Mutating an antibody Fv against the ModC Mop domain

The target is the Mop domain of the molybdenum import ATP-binding protein ModC from Mesorhizobium japonicum: GLSALNILPGTIVAISPGEGPAVEVGIDCNGATVLARITEQSRQALELRLGGNVFAVVKTVSFDRAN

The starting antibody Fv is: VH: QVQLQQSGPRLVRPSQTLSLTCAISGDSITKSSVAWSWIRQSPSRGLEWLGRTSFEVKWQNDYAVSVKSRITVNPDTSRNQFTLQLNSVTPEDTALYYCARELYKGRSGLFDYWGQGTLVTVSS VL: QSALTQPASVSGSPGQSITISCTGTSSDIGGPNGVSWYQQHPDKAPKVLLYDDSKRPSGVSSRFSGSKSGNTASLTISGLQAEDQADYHCSSLDSNYNEVFGGGTKLTVL

Folding the sequences together gives this model.
Amino acid sequence: GLSALNILPGTIVAISPGEGPAVEVGIDCNGATVLARITEQSRQALELRLGGNVFAVVKTVSFDRAN
Amino acid sequence: QVQLQQSGPRLVRPSQTLSLTCAISGDSITKSSVAWSWIRQSPSRGLEWLGRTSFEVKWQNDYAVSVKSRITVNPDTSRNQFTLQLNSVTPEDTALYYCARELYKGRSGLFDYWGQGTLVTVSS
Amino acid sequence: QSALTQPASVSGSPGQSITISCTGTSSDIGGPNGVSWYQQHPDKAPKVLLYDDSKRPSGVSSRFSGSKSGNTASLTISGLQAEDQADYHCSSLDSNYNEVFGGGTKLTVL
């Protein structure tokens, strides 16, 4: 598509290890749950923690810290 | 269905270590959406969060600044329980101690299940 | 010496509305994290009333409402009833992922 990226504010409500380097992150975006899979390297670089505030960039889920 | 059962001594002498255990039933200590906390309550300070352990990617611990130099919270996966150790106690550590499950909903942490409480007296 | 400041006590008559304040700083209540409120009856553990400033868990009466402006959050209890007599506590995550509580407020009905 040619749409602009949708940027959704959210809060991390679940973090669990996945296979290999993968980490699964659950994000509450105004009551809607977004599930994302990222690398542990990315989780550490972005300092993602339970209760952390983020912006989820939708189409390929990416993270920016809100604080 | 989730229940938190506390155990440990109710009297501790000054300078010793306060140790309490919280056994979890109806949930797993490694649940990806929660953390496991210790909170105490006294007339002079009200509720005071002490620290937590959570299994996010690895075990993570967070401790309140006021006790950070003296506290350890340890998970025990095989027994599905977690412990509080508070070193070098003084009478100011006399309080009702709770363990609690901490979950994250919206932009908040919240404590939805609590242990029964253990009144710990620090006295000679 | 609680991190968040609440009035020590408030009182009201049955049927009235009351508001309990909870004031912190930009590091906690004034930051991006929502405020939670707890009710505690004597000899009981606290029970969640509100989270995320104003959201009610299932089973909590709509008589309990909340708001936040700047560094101050408020719990309002409308239509006071005798069973509302209890201690009320506010909490927030701060910028270091620490939970911080208010000192608590004793509500007396009548």

The site spans target strand residues Pro9 to Pro17, Val23, Asp28 and Gly51 to Asn53, helix residues Glu40, Arg43 and Gln44, and loop residues Asn30 and Leu48 to Leu50. At the start, CDR-H2 gathers around target Arg49, CDR-H1 meets Ile15, CDR-H3 covers Leu50, and the VL loops reach Gly52 and Asn53.

Antibody residues are marked VH or VL and numbered sequentially along each chain; unmarked residues are the target's. Every structure here, and every gain, loss or lack of change, is computed rather than measured. Each round mutates the working design, the best so far, and is compared with it.

Round 1. VH Glu56Gln is predicted to weaken binding greatly. The glutamate lies against target Ile15, Arg49 and Leu50 and forms a salt bridge with Arg49; with glutamine, the model finds no reliable pose. Glutamine keeps the shape but drops the charge, which suggests that negative charge matters here.

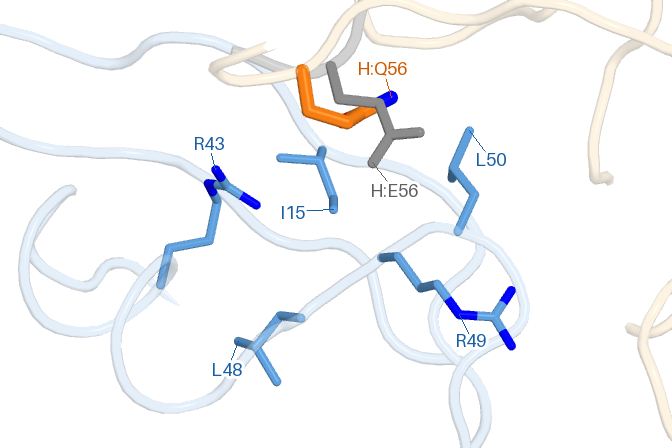
VH Glu56Gln beside target Ile15, Arg49 and Leu50, with the old side chain gray, the new one orange and target residues blue. The close-ups each come from a single predicted structure, whose polar contacts are dashed; the text counts only contacts that most of the models share.

Round 2. With VH Glu56Met/Gln60Tyr/Tyr104Val and VL Asn33Ser, predicted binding is far weaker. The original VH residues touch the target from Arg49 to Gly51, and VL Asn33 hydrogen-bonds to target Asn53. The mutant cannot be placed with confidence. Losing the glutamate may be enough to explain this, though the other mutations could contribute.

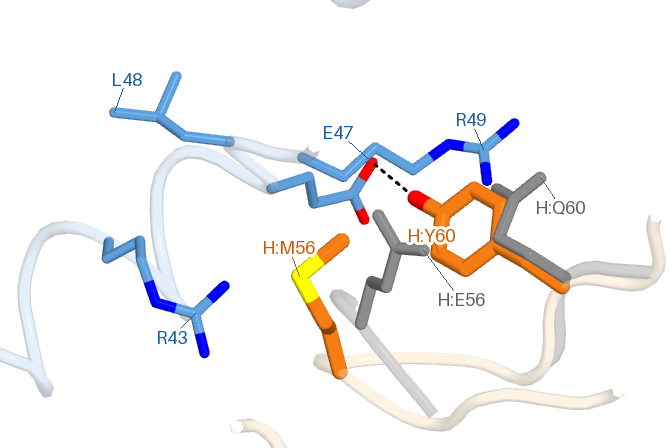
VH Glu56Met/Gln60Tyr near target Arg43, Glu47 and Arg49, with the old binder overlaid on the new pose.

Round 3. VH Glu56Val/Val57Trp/Gln60Trp/Gly106Thr makes the Fv much less likely to bind, by the model. VH Val57 sits against target Val23, Glu40 and Arg43, and the VH Gly106 backbone hydrogen-bonds to Thr11. No dependable interface replaces these contacts. The acid is again missing, and tryptophan may be too bulky for the valine's space.

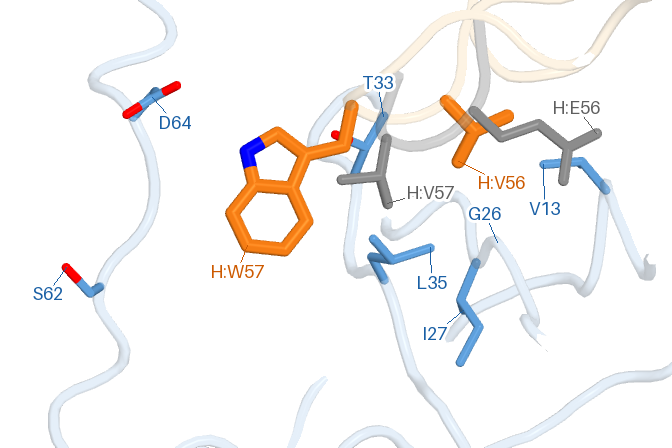
VH Glu56Val/Val57Trp with target Val13, Ile27 and Leu35, the old binder superposed on the new pose.

Round 4. VH Gly106His leaves predicted binding about the same. Histidine hydrogen-bonds to target Asp28 and the Gly31 backbone and touches Asn30, while VH Arg107 takes over the backbone bond to Thr11. However, VH Ser32 and VH Phe55 lose their hold on target Ile15 to Pro17. The gains and losses seem to cancel, and glycine stays.

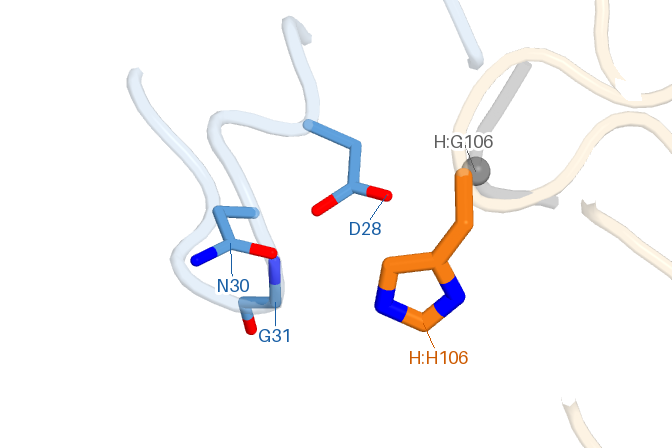
VH Gly106His with target Asp28, Asn30 and Gly31.

Round 5. VH Ser54Gln/Phe55Trp/Val57Leu with VL Pro32Asp is predicted to weaken binding sharply. Beforehand, VH Ser54 grazes target Leu50, VH Phe55 rests on Pro17, VH Val57 on Val23, and VL Pro32 on Asn53. Afterwards the pose is uncertain. All three VH side chains grow, so crowding is possible, but no single cause is isolated.

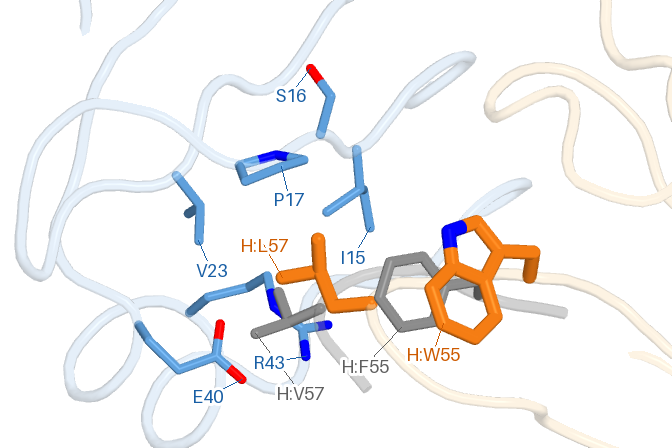
VH Phe55Trp/Val57Leu near target Pro17, Val23, Glu40 and Arg43.

Round 6. VH Ser33Asn is predicted to strengthen binding greatly. Serine only brushes target Val13 and Ala14, whereas the longer asparagine settles against Ala14. Across the interface, VL Asn33 gains a hydrogen bond to the target Gly51 backbone, and VL Leu93 meets the same glycine. A better local fit may seat the whole Fv more snugly. This becomes the working design.

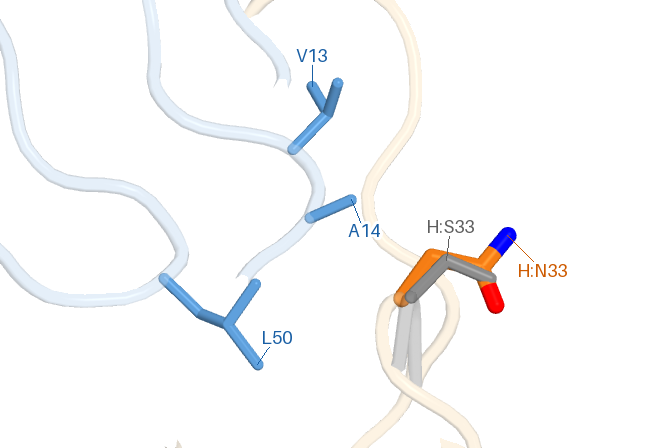
VH Ser33Asn with target Val13, Ala14 and Leu50.

Round 7. With VH Ser54Ala and VL Asp28Asn/Pro32Arg/Asn33Arg, predicted binding is weaker. VL Arg32 reaches target Pro9 as well as Asn53, while VL Arg33 keeps the bond to Gly51 but loses that to Asn53. Neither VH Ala54 nor VL Asn28 makes steady contact. Despite new hydrogen bonds elsewhere, VH Ser32, VH Phe55 and VH Glu56 lose contacts with target Ile15 or Pro17, which may outweigh the gains.

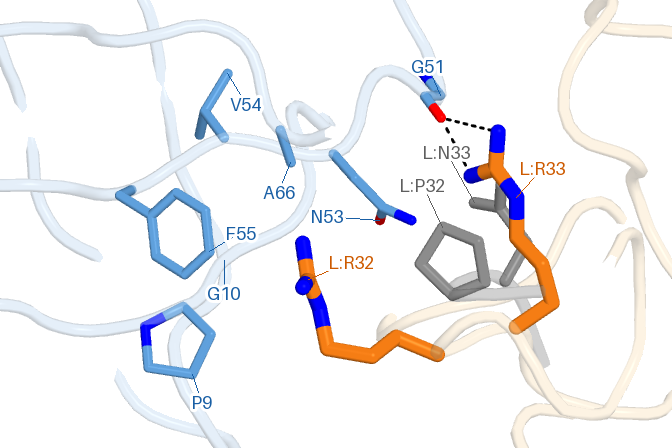
VL Pro32Arg/Asn33Arg near target Pro9, Gly51 and Asn53.

Round 8. VH Lys58Arg/Gln60Arg with VL Asn33Tyr/Leu93Phe is much less likely to bind, by the model. The old VH residues lie by the target helix and Arg49, and both old VL residues engage Gly51. No trustworthy pose emerges. Aromatic rings may fit poorly so near the target backbone, although the VH mutations cannot be ruled out.

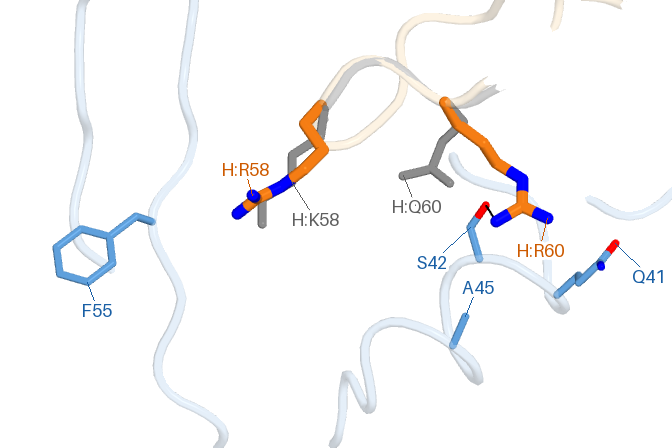
VH Lys58Arg/Gln60Arg with target Gln41, Ser42 and Ala45, the old binder overlaid on the new pose.

Round 9. After VH Val34Met/Gly106Asp and VL Pro32Thr/Tyr97Gln, predicted binding is far weaker. The mutations remove the VL Tyr97 ring from target Arg49 and Gly52, take the proline off Asn53, and put an acid where glycine skirts target Asp28. Lost packing or charge repulsion could be responsible, but the new pose is too uncertain to tell.

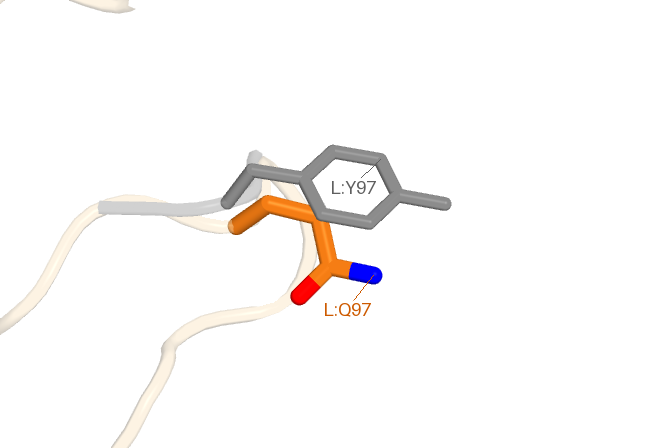
VL Tyr97Gln, with the old binder overlaid on the new pose and no target residue near enough to draw.

Round 10. VH Gln60Arg/Leu110Phe with VL Pro32Arg/Asn33Arg is predicted to strengthen binding, and all four mutations enter the working design. Where proline touches only target Asn53, VL Arg32 also lies along Pro9 and Gly10, hydrogen-bonding to the Pro9 backbone, Thr11 and Asn53. VL Arg33 keeps only the Gly51 bond. VH Arg60 stays against target Arg49 despite their like charges, VH Glu56 loses its salt bridge, and VH Phe110 makes no steady contact. The VL Arg32 network plausibly helps, but the same VL pair appears in round 7, so context matters.

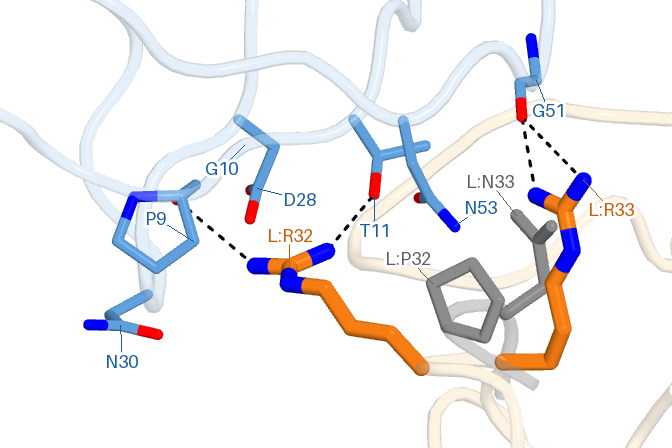
VL Pro32Arg/Asn33Arg with target Pro9, Gly10, Thr11, Gly51 and Asn53.

Round 11. VH Lys58Arg is predicted to weaken binding. Lysine only skims target Glu40 and Gln44; arginine forms a salt bridge with Glu40 but also approaches Arg43. Repulsion may cancel the benefit, so a new salt bridge should be judged together with its neighbors.

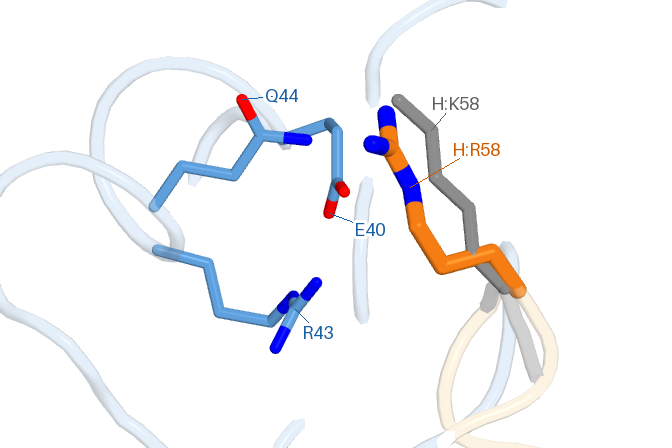
VH Lys58Arg beside target Glu40, Arg43 and Gln44.

Round 12. VL Gly34Ser makes the Fv far less likely to bind, by the model. The glycine has no steady target contact and the mutant has no reliable pose, so contacts do not explain the result. CDR-L1 may need glycine's small size or backbone freedom.

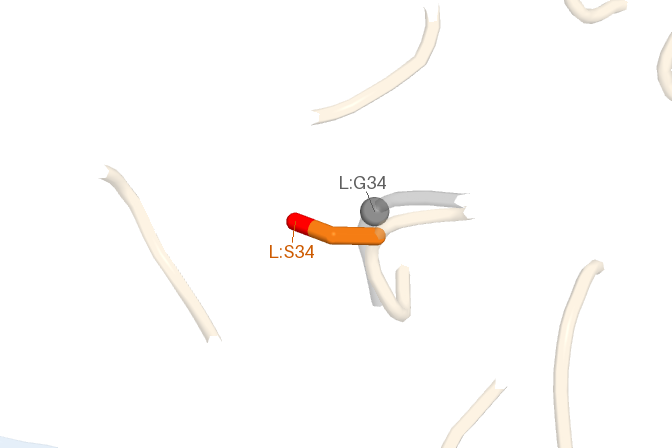
VL Gly34Ser, with the old binder superposed on the new pose and no target residue within drawing range.

Round 13. With VH Lys58Arg and VL Asp28Asn/Asp53Asn/Leu93Phe, predicted binding is much weaker. The Fv docks differently: VH Arg58 pairs with target Glu47 instead of lying near Glu40, and VL Phe93 meets Leu50 where leucine grazes Gly51. The other two positions still make no steady contact. As in round 8, VL Phe93 accompanies a disrupted pose, but it is not tested alone.

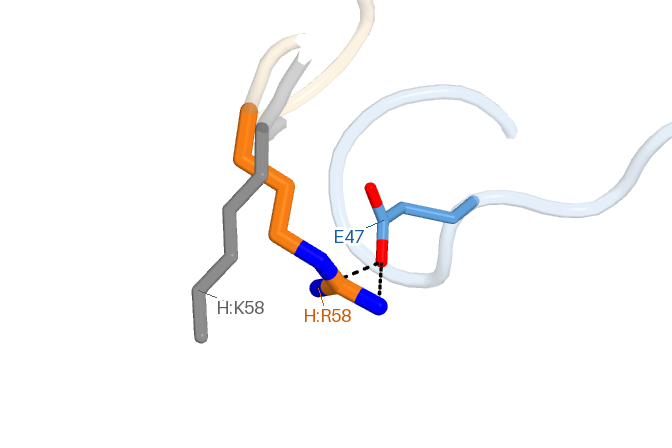
VH Lys58Arg with target Glu47, the old binder overlaid on the new pose.

Round 14. VH Ser32Leu/Arg52Trp/Gly106Asn with VL Arg33His is predicted to weaken binding severely. Replacing VH Arg52 removes a like charge near target Arg49, but the set also alters VH Ser32 and VL Arg33, which bond to the target backbone at Ile15 and Gly51. With no credible new pose, the cause remains open.

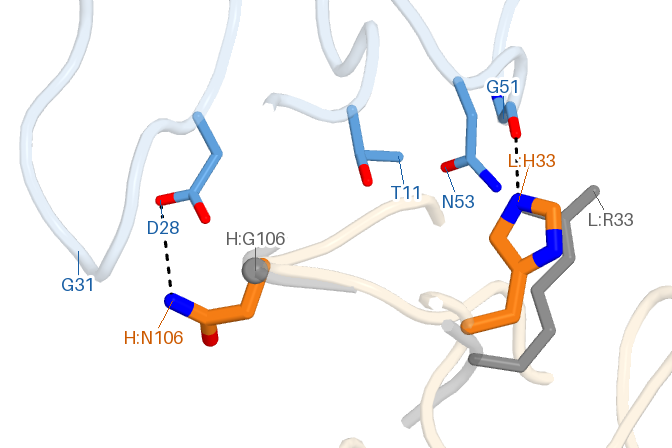
VL Arg33His and VH Gly106Asn near target Thr11, Asp28, Gly51 and Asn53.

Round 15. VH Glu56Asn gives far weaker predicted binding. In the working design, the glutamate touches target Ile15 and Leu50 and hydrogen-bonds to the Leu50 backbone. The shorter, neutral asparagine yields no secure pose. Glutamate thus seems to matter even without its Arg49 salt bridge, perhaps through its reach and its charge in an arginine-rich neighborhood.

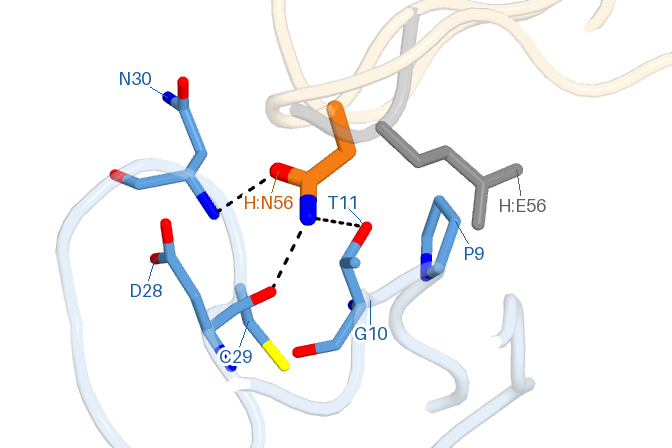
VH Glu56Asn with target Pro9, Thr11 and Asp28, the old binder superposed on the new pose.

Round 16. With VH Ser54Ala/Lys58Arg and VL Asp53Asn/Glu99Gln, predicted binding is slightly stronger, and all four mutations are carried forward. Their own contacts hardly change: VH Ala54 brushes target Leu50, VH Arg58 brushes Glu40 and Gln44, and neither VL residue engages steadily. The benefit may be indirect, since VH Glu56 gains a salt bridge and a backbone hydrogen bond to target Arg43.

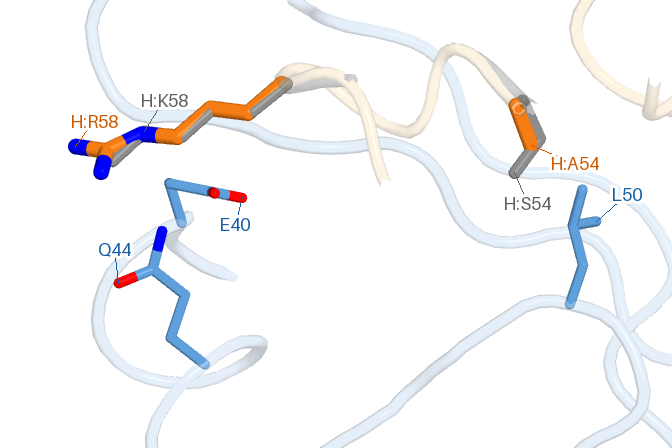
VH Ser54Ala/Lys58Arg with target Glu40, Gln44 and Leu50.

Round 17. VH Ala54Ser/Arg58Lys/Arg60Gln with VL Asn98Leu is less likely to bind, by the model. The three VH reversions keep similar packing, and VL position 98 has no steady contact either way. VH Glu56 trades its bonds to target Arg43 for a salt bridge with Arg49, and VH Val57 leaves Pro17. This rearrangement of CDR-H2 may account for the decline.

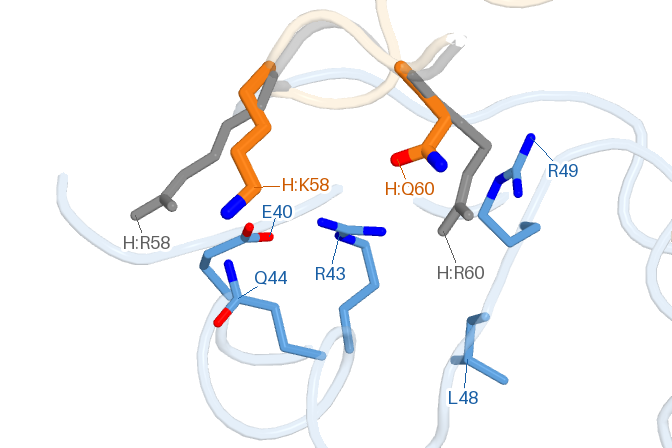
VH Arg58Lys/Arg60Gln near target Glu40, Arg43, Gln44 and Arg49.

Round 18. VH Arg60Gln alone leaves predicted binding essentially unchanged. Glutamine still rests on target Arg49 and removes a like charge, but VH Glu56 loses its Arg43 salt bridge and its packing against Arg49. These effects may balance, and the working design keeps arginine.

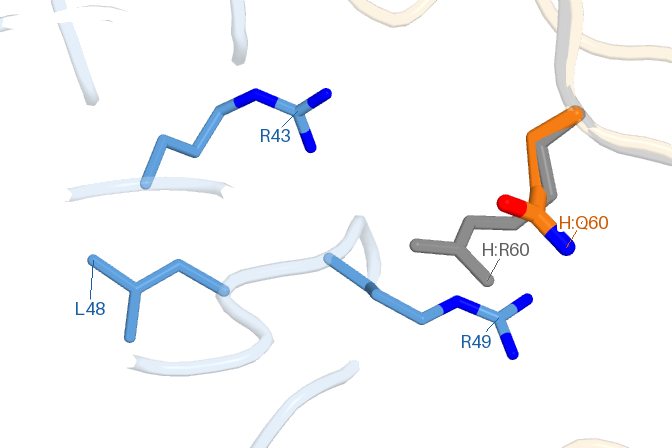
VH Arg60Gln beside target Arg43, Leu48 and Arg49.

Round 19. VH Ser32Phe/Arg52Thr/Glu56Val with VL Tyr97Asn is predicted to weaken binding greatly. VH Phe32 lies on target Ser16 and Pro17 but lacks the backbone bond to Ile15, and VH Thr52 makes no steady contact. VH Val56 retains only Ile15, giving up Arg43, Arg49 and Leu50. New hydrogen bonds, including one from VL Asn97 to the target Leu50 backbone, apparently cannot compensate.

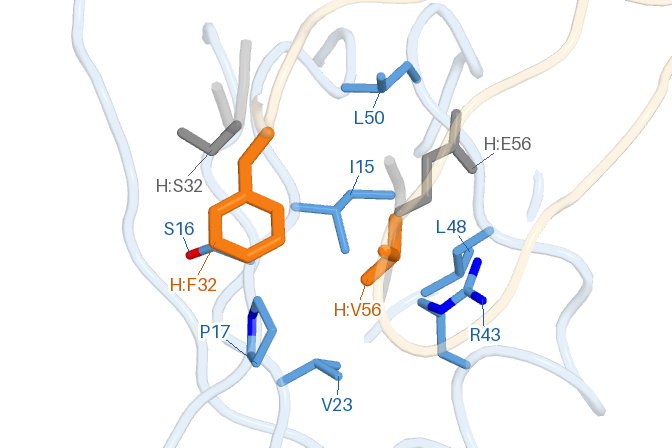
VH Ser32Phe/Glu56Val with target Ile15, Ser16, Pro17, Arg43 and Leu50.

The best design overall comes from round 16 and carries VH Ser33Asn/Ser54Ala/Lys58Arg/Gln60Arg/Leu110Phe and VL Pro32Arg/Asn33Arg/Asp53Asn/Glu99Gln. Its interface is modelled with confidence, and its predicted binding is far stronger than that of the starting Fv.

Its sequence is: VH: QVQLQQSGPRLVRPSQTLSLTCAISGDSITKSNVAWSWIRQSPSRGLEWLGRTAFEVRWRNDYAVSVKSRITVNPDTSRNQFTLQLNSVTPEDTALYYCARELYKGRSGFFDYWGQGTLVTVSS VL: QSALTQPASVSGSPGQSITISCTGTSSDIGGRRGVSWYQQHPDKAPKVLLYDNSKRPSGVSSRFSGSKSGNTASLTISGLQAEDQADYHCSSLDSNYNQVFGGGTKLTVL

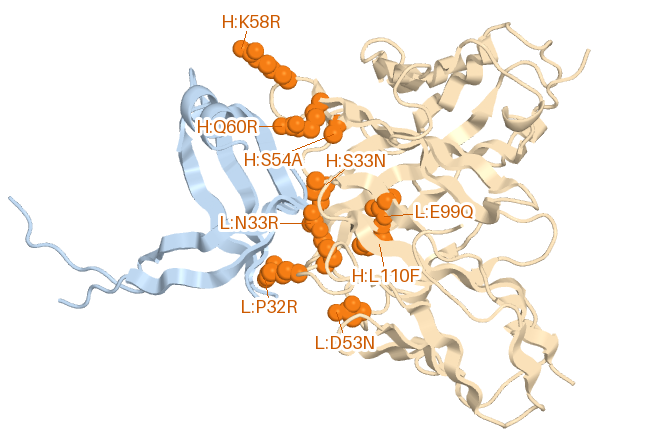
The whole final complex, with the target pale blue, the binder pale orange and side chains that differ from the start as orange spheres.

Against this target, the predictions favor glutamate at VH 56, lying against target Ile15 and Leu50 near Arg43 and Arg49, and asparagine at VH 33, against Ala14. Single mutations support both choices, as well as glycine at VL 34. The predictions also favor arginine at VL 32, reaching target Pro9 to Thr11, and a hydrogen-bond donor at VL 33 for the Gly51 backbone, though that evidence rests on combined mutations.

Around these, the modelled interface keeps the backbone bond from VH Ser32 to target Ile15, compact VH Val57 on Val23, and acidic VH Asp62 against Arg49. Aromatic rings complete it, with VH Phe55 on target Pro17, and VH Tyr104 and VL Tyr97 over the stretch from Arg49 to Gly52. VH 60 accepts glutamine or arginine, and VH 106 tolerates histidine in the starting design.

The predictions argue against neutralizing VH Glu56 or enlarging VL Gly34 and, less certainly, against extra bulk at VH 57 or aromatic rings at VL 33 and VL 93. They give little reward to new contacts that loosen the hold on target Ile15 to Pro17.